Interviewer: What chemical problem does this site pose?

Designer: The target, an FeS cluster biogenesis domain-containing protein from Carnobacteriaceae, presents a helix of aromatic and aliphatic side chains beside loops rich in aspartate and serine. A binder must cover the greasy part while accommodating polar groups that otherwise face water. All structures here are computed, and every verdict on binding comes from a prediction about the interface, not a measurement.

Interviewer: The target sequence is: MKLTFTDTAVEALKKRDMTQSLSLFYYTDSDCGCPSSGIFALRSHDDSDAIYDATIETNIGDIIAQKWALVYLDTDNVIDYKESQGTFILKSERGYLNMNLPVEDKRKVH

The starting minibinder, 91 residues long, is: SYLMLRLVRRVLRRVRRARRVSKRRVEEIIRIMERHAHLFRGLYREYHDAILRELRRIAERYRDSRDTYNLFIHLARAARRFVMKVIRENN

The predicted pose of the binder on its target:
């Protein structure tokens, strides 16, 4: 399994100062009591209780992830940035996994 | 692998219908995964064991809450997904 950031995604992350201490987090908190699809998010400096027990090698360094959630990825995964929409995308050889990938800075809320 | 898939699907259906997960249902999935662990090797065994570890944590810290339900649903779906992948590769 591979994860690659496109050049446009790397530039967008640099502008946000979000190229270090990255994690791939899988949200499970559906609010309707129905099992809605979980989504991945890219987090910087996550200090939550999430158990990050996997490492993914990428073209911008290693990121940490929840191993159980990697079942939802494919063989060749890509994080891209759509400049026209100002959104990140997670996709793979099978298509889009997240058409609007949340990118979250967990360092500071001020 | 077909037996495991059928068992996981049945538990998942019951939990979704009830819109909550009991400790007994969490333990039921754990037993299903423990009985079928020998069917998985390599990367699929790593996924199996990671899901099982998280399910055991739910059982140990069990609380009847929305968070428990949501996490369980996604873990059970992950189990279903990798079993489906194994079945397709062996057929």
């Amino acid at each position: 399994m591979k994860l690659t950031f496109t050049d446009t995604a790397v530039e967008a992350l640099k502008k946000r100062d979000m190229t270090q201490s990255l994690s791939l987090f899988y949200y499970t908190d559906s609010d309707c009591g129905c099992p809605s699809s979980g989504i991945f998010a890219l987090r910087s400096h996550d200090d939550s209780d999430a158990i990050y027990d996997a490492t993914i090698e990428t073209n911008i360094g290693d990121i940490i992830a929840q191993k159980w959630a990697l079942v939802y990825l494919d063989t060749d995964n890509v994080i891209d940035y759509k400049e026209s929409q100002g959104t990140f995308i997670l996709k793979s050889e099978r298509g889009y996994l997240n058409m609007n990938l949340p990118v979250e800075d967990k360092r500071k809320v001020h | 692998s077909y037996l495991m898939l059928r068992l996981v699907r049945r538990v998942l259906r019951r939990v979704r219908r009830a819109r909550r997960v009991s400790k007994r249902r969490v333990e039921e999935i754990i037993r299903i995964m423990e009985r079928h662990a020998h069917l998985f090797r390599g990367l699929y065994r790593e996924y199996h064991d990671a899901i099982l570890r998280e399910l055991r944590r739910i059982a140990e810290r069990y609380r009847d809450s929305r968070d428990t339900y949501n996490l369980f649903i996604h873990l059970a779906r992950a189990a279903r997904r990798f079993v489906m992948k194994v079945i397709r590769e062996n057929n």

It meets the target through its third and fourth helices. What does the swap R77E do?

Designer: It makes a poorer predicted binder. In helix 4, the binder's Arg77 hydrogen-bonds to the backbone of target Pro35 and Ser36. Glutamate cannot donate those bonds and only grazes target Tyr72. Binder Tyr47 and Arg81 also lose contact with target Val71.

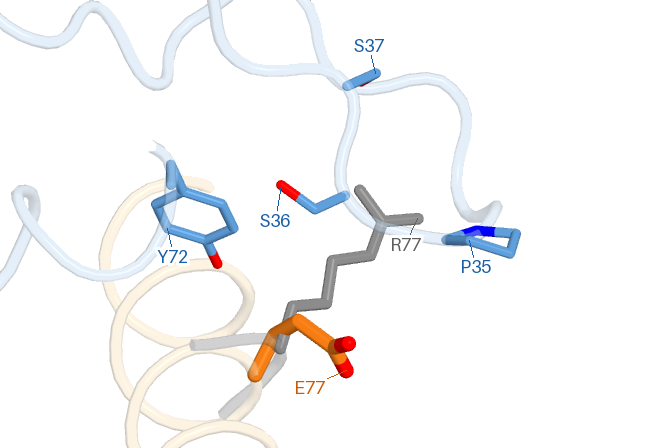
R77E near target Pro35, Ser36 and Tyr72, with the old side chain gray, the new one orange and target residues blue. The close-ups each come from a single predicted structure, whose polar contacts are dashed; the description keeps to bonds found in a majority of the models.

Interviewer: And R77L?

Designer: Predicted binding is about the same. Leucine gives up the hydrogen bonds too, but rests against target Ser36, which may compensate.

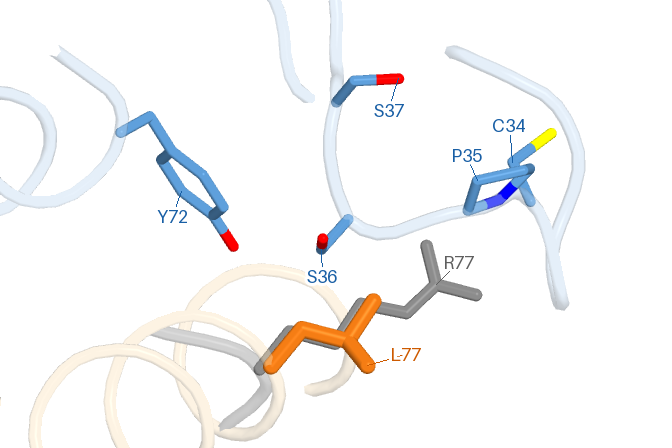
R77L beside target Pro35 and Ser36.

Interviewer: What about A78L, next door?

Designer: This variant is expected to be a far weaker binder. Binder Ala78 nestles against target Trp68 and Tyr72, and its backbone hydrogen-bonds to that tyrosine. With leucine, the binder cannot be placed reliably, which suggests there is too little room.

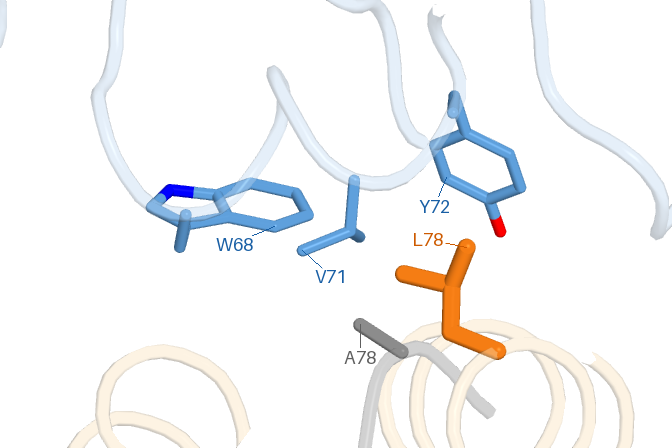
A78L with target Trp68, Val71 and Tyr72.

Interviewer: How does R81V fare?

Designer: It is a better predicted binder and becomes the best design so far. Arg81, in binder helix 4, lies against target Val71 and Tyr72, hydrogen-bonds to the Val71 backbone and forms a salt bridge with target Asp74. Valine keeps only the nonpolar contacts. A compact side chain may cover this patch at less cost than a long, flexible, charged one.

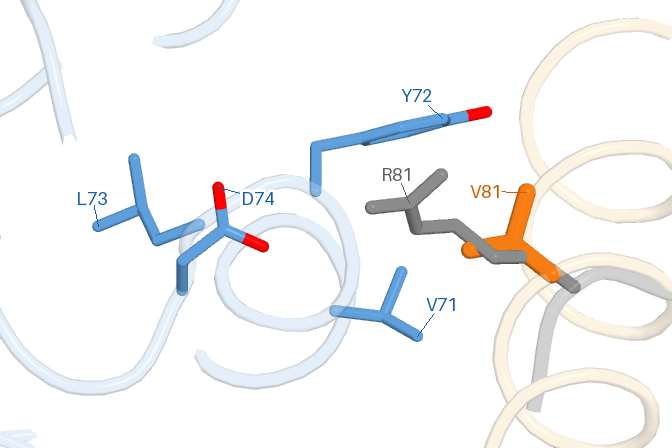
R81V near target Val71, Tyr72 and Asp74.

Interviewer: With Val81 carried forward, what does A50D do?

Designer: The result is a much poorer predicted binder. Ala50, in binder helix 3, sits against target Lys67 and Trp68. Aspartate keeps both contacts and adds a salt bridge to the lysine, while binder Asn70 reaches target Thr28. But binder Tyr47, Ile51 and Arg57 lose target Leu70, Trp68 and Ile51, respectively. The larger side chain seems to unseat the helix.

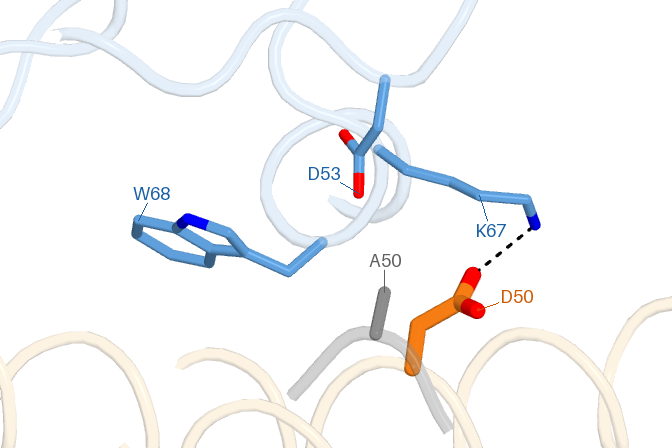
A50D among target Asp53, Lys67 and Trp68.

Interviewer: What about R77E on this background?

Designer: This time predicted binding hardly changes. In the Val81 design, binder Arg77 only brushes target Asp31, Ser37 and Tyr72, so there is probably less to lose. Glutamate just skims Tyr72, and binder Phe82 slips off target Val71.

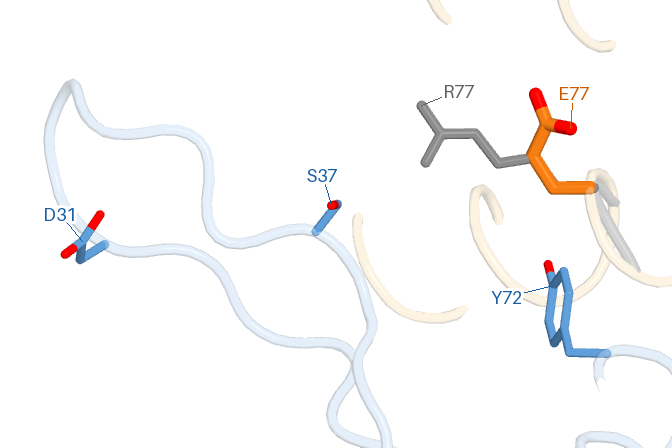
R77E near target Asp31, Ser37 and Tyr72.

Interviewer: And R77Y?

Designer: It is expected to bind about as well as the best design so far. Tyrosine replaces arginine's glancing contacts by leaning on target Pro35, while binder Leu71 loses target Thr28. The changes may offset each other.

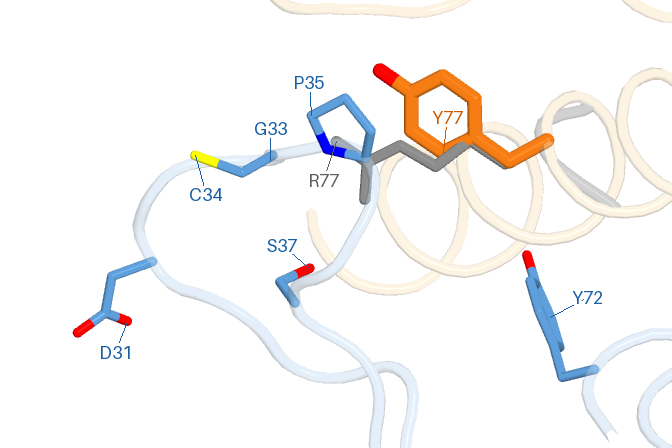
R77Y beside target Cys34, Pro35 and Ser37.

Interviewer: What happens with Y47S?

Designer: A much weaker binder is expected. Tyr47, in binder helix 3, covers target Leu70 and Val71, whereas serine makes no lasting contact. Binder Val81 also loses target Tyr72. Serine is probably too short and polar for this surface.

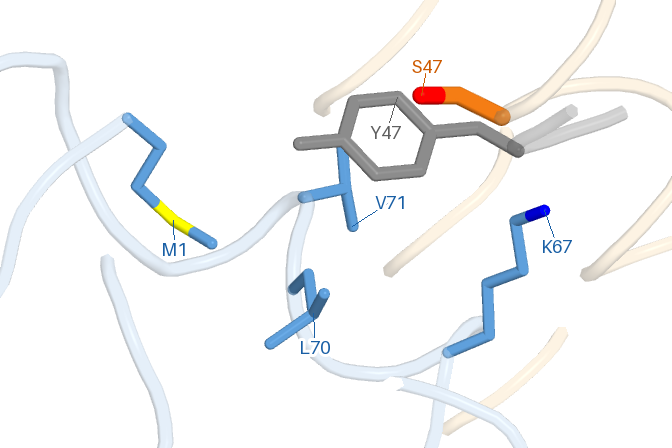
Y47S with target Leu70 and Val71.

Interviewer: How about I51L?

Designer: That is a far poorer predicted binder. At this helix 3 position, both isomers touch target Trp68, but with leucine the binder's His74 no longer does. Different branching may alter the fit, though the contacts do not explain so large a drop.

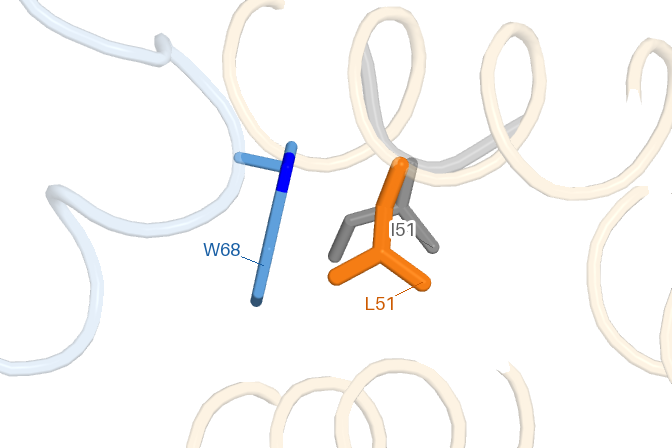
I51L against target Trp68.

Interviewer: What does A78K give?

Designer: A far weaker binder, by prediction. Alanine's close fit against target Trp68 and Tyr72 gives way to a complex with no dependable arrangement. As with leucine, crowding is the likely cause.

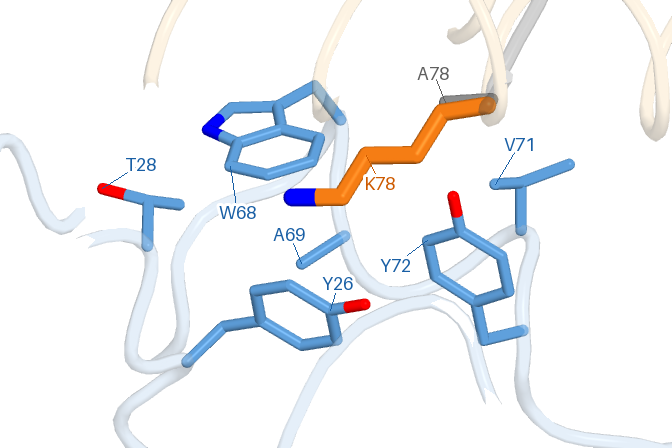
A78K laid onto the earlier design's pose, near target Tyr26, Trp68 and Tyr72.

Interviewer: And F82L?

Designer: This variant is a far better predicted binder and is now the best design so far. In helix 4, leucine touches target Val71 just as phenylalanine does, and binder Lys85 now settles against that valine too. The smaller side chain may let the helix sit more snugly, although that modest change does not fully explain the gain.

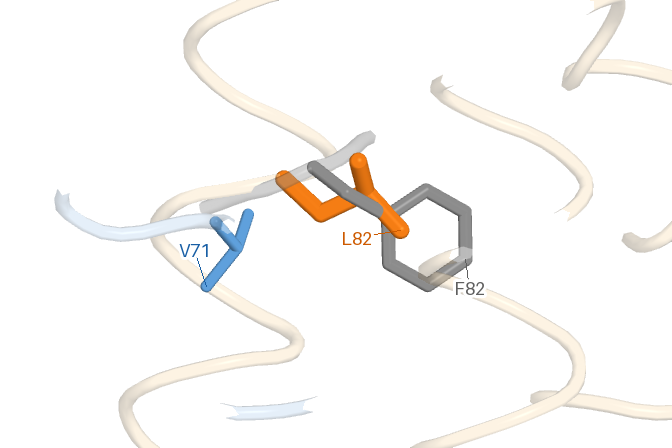
F82L against target Val71.

Interviewer: With Val81 and Leu82 both in the binder, what does I51Q do?

Designer: It leaves predicted binding roughly level. Glutamine keeps the contact with target Trp68 and adds a hydrogen bond to its backbone. Binder His74 loses Trp68, as it does with I51L, so that loss alone cannot explain the leucine result. The new bond may compensate, but the backgrounds also differ.

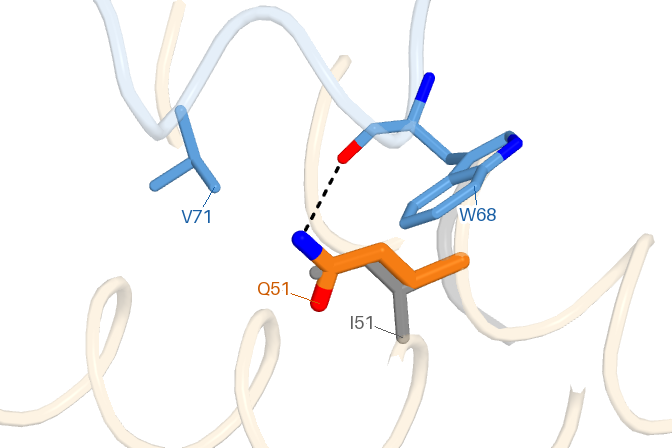
I51Q near target Trp68 and Val71.

Interviewer: What about R88Q?

Designer: No real change in binding is expected. Arg88, in binder helix 4, lies near the similarly charged target Arg94. Glutamine removes that pairing without finding a stable partner, and binder Lys85 stops resting on target Val71. Any relief from repulsion appears small or cancelled out.

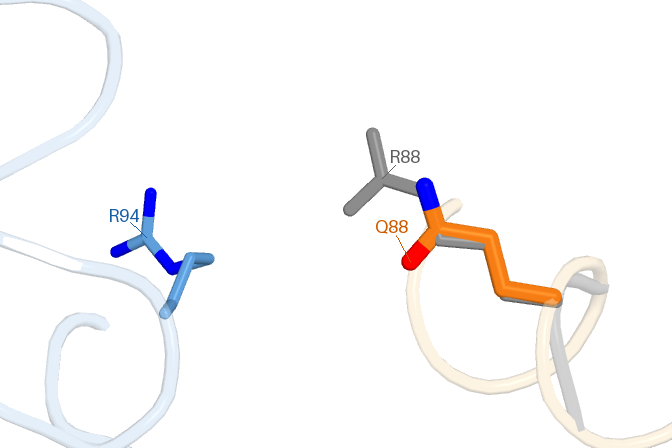
R88Q near target Arg94.

Interviewer: How does A50L fare?

Designer: It is expected to be a much weaker binder. Leucine still touches target Lys67 and Trp68, but binder Ile51 and Glu54 come off Trp68, and binder Arg57 comes off target Ile51. The resemblance to aspartate points to bulk as the problem.

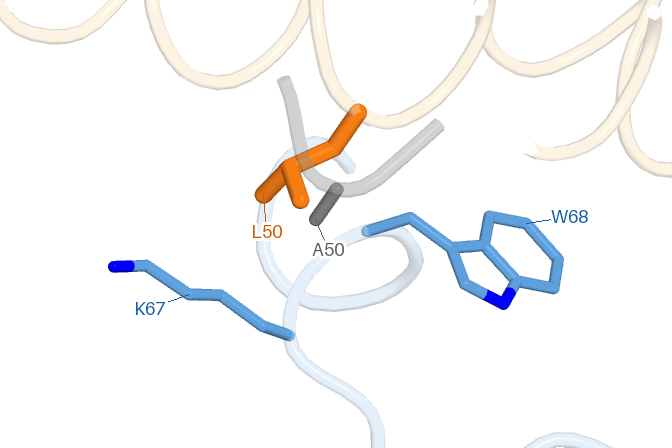
A50L against target Lys67 and Trp68.

Interviewer: And Y47I?

Designer: As a predicted binder, it is on a par with the best design so far. Isoleucine keeps target Leu70 and Val71 covered and reaches Trp68 as well. Binder Leu43 gains target Met1, while binder Lys85 no longer lies against Val71. Taken with serine, this suggests that hydrophobic coverage matters more than the aromatic ring.

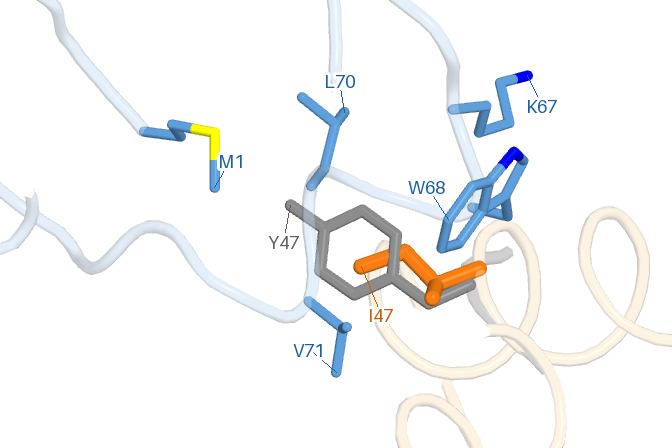
Y47I among target Met1, Trp68, Leu70 and Val71.

Interviewer: What does A50D do with Leu82 present?

Designer: Again it makes a far poorer predicted binder. Aspartate retains alanine's contacts and pairs with target Lys67, but binder Ile51 loses target Trp68, and binder Arg57 loses target Ile51. The salt bridge apparently cannot repay the disturbed packing.

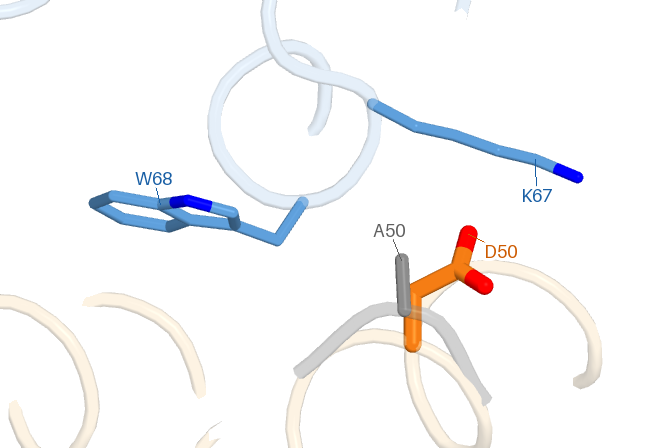
A50D beside target Lys67 and Trp68.

Interviewer: And A78Q?

Designer: A much weaker binder is predicted. Where alanine tucks against target Trp68 and Tyr72, glutamine leaves the binder's placement uncertain. Greasy, charged and neutral polar replacements all behave alike, which implies a size limit.

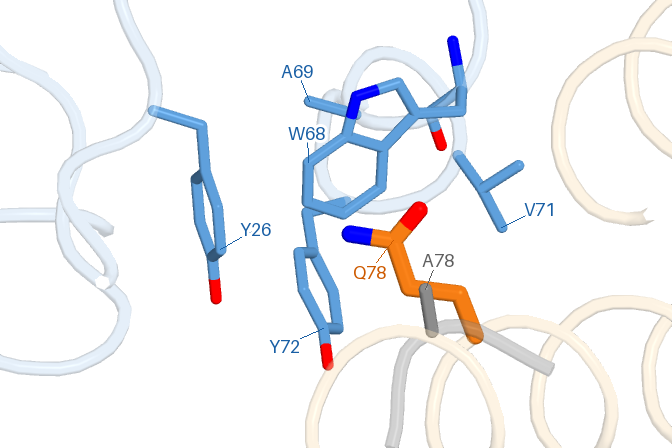
A78Q near target Tyr26, Trp68 and Tyr72.

Interviewer: Which design is best overall?

Designer: The one carrying R81V and F82L, a far better predicted binder than the start, with a confidently modelled interface. Its sequence is: SYLMLRLVRRVLRRVRRARRVSKRRVEEIIRIMERHAHLFRGLYREYHDAILRELRRIAERYRDSRDTYNLFIHLARAARVLVMKVIRENN

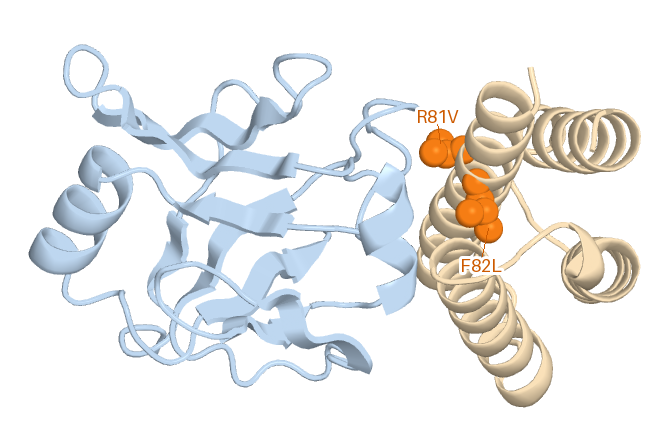
The whole final complex, with the target pale blue, the binder pale orange and the R81V and F82L side chains as orange spheres.

Interviewer: So what does this target want from a binder?

Designer: The predictions favor a close, largely nonpolar fit around target Trp68, Leu70, Val71 and Tyr72. On the binder, that means alanine at 50 and 78, a substantial hydrophobic residue such as tyrosine or isoleucine at 47, valine at 81 and leucine at 82. Position 51 accepts isoleucine or glutamine. Around this core, binder Glu46, Arg53 and Lys85 form modelled salt bridges with target Lys67, Asp53 and Asp74, though no swap tests them directly. Binder positions 77 and 88 are more forgiving, except for glutamate at 77 when it displaces hydrogen bonds to the target backbone.

The predictions argue against serine at 47, leucine at 51 and, most consistently, larger side chains at 50 or 78, even when one offers a new salt bridge.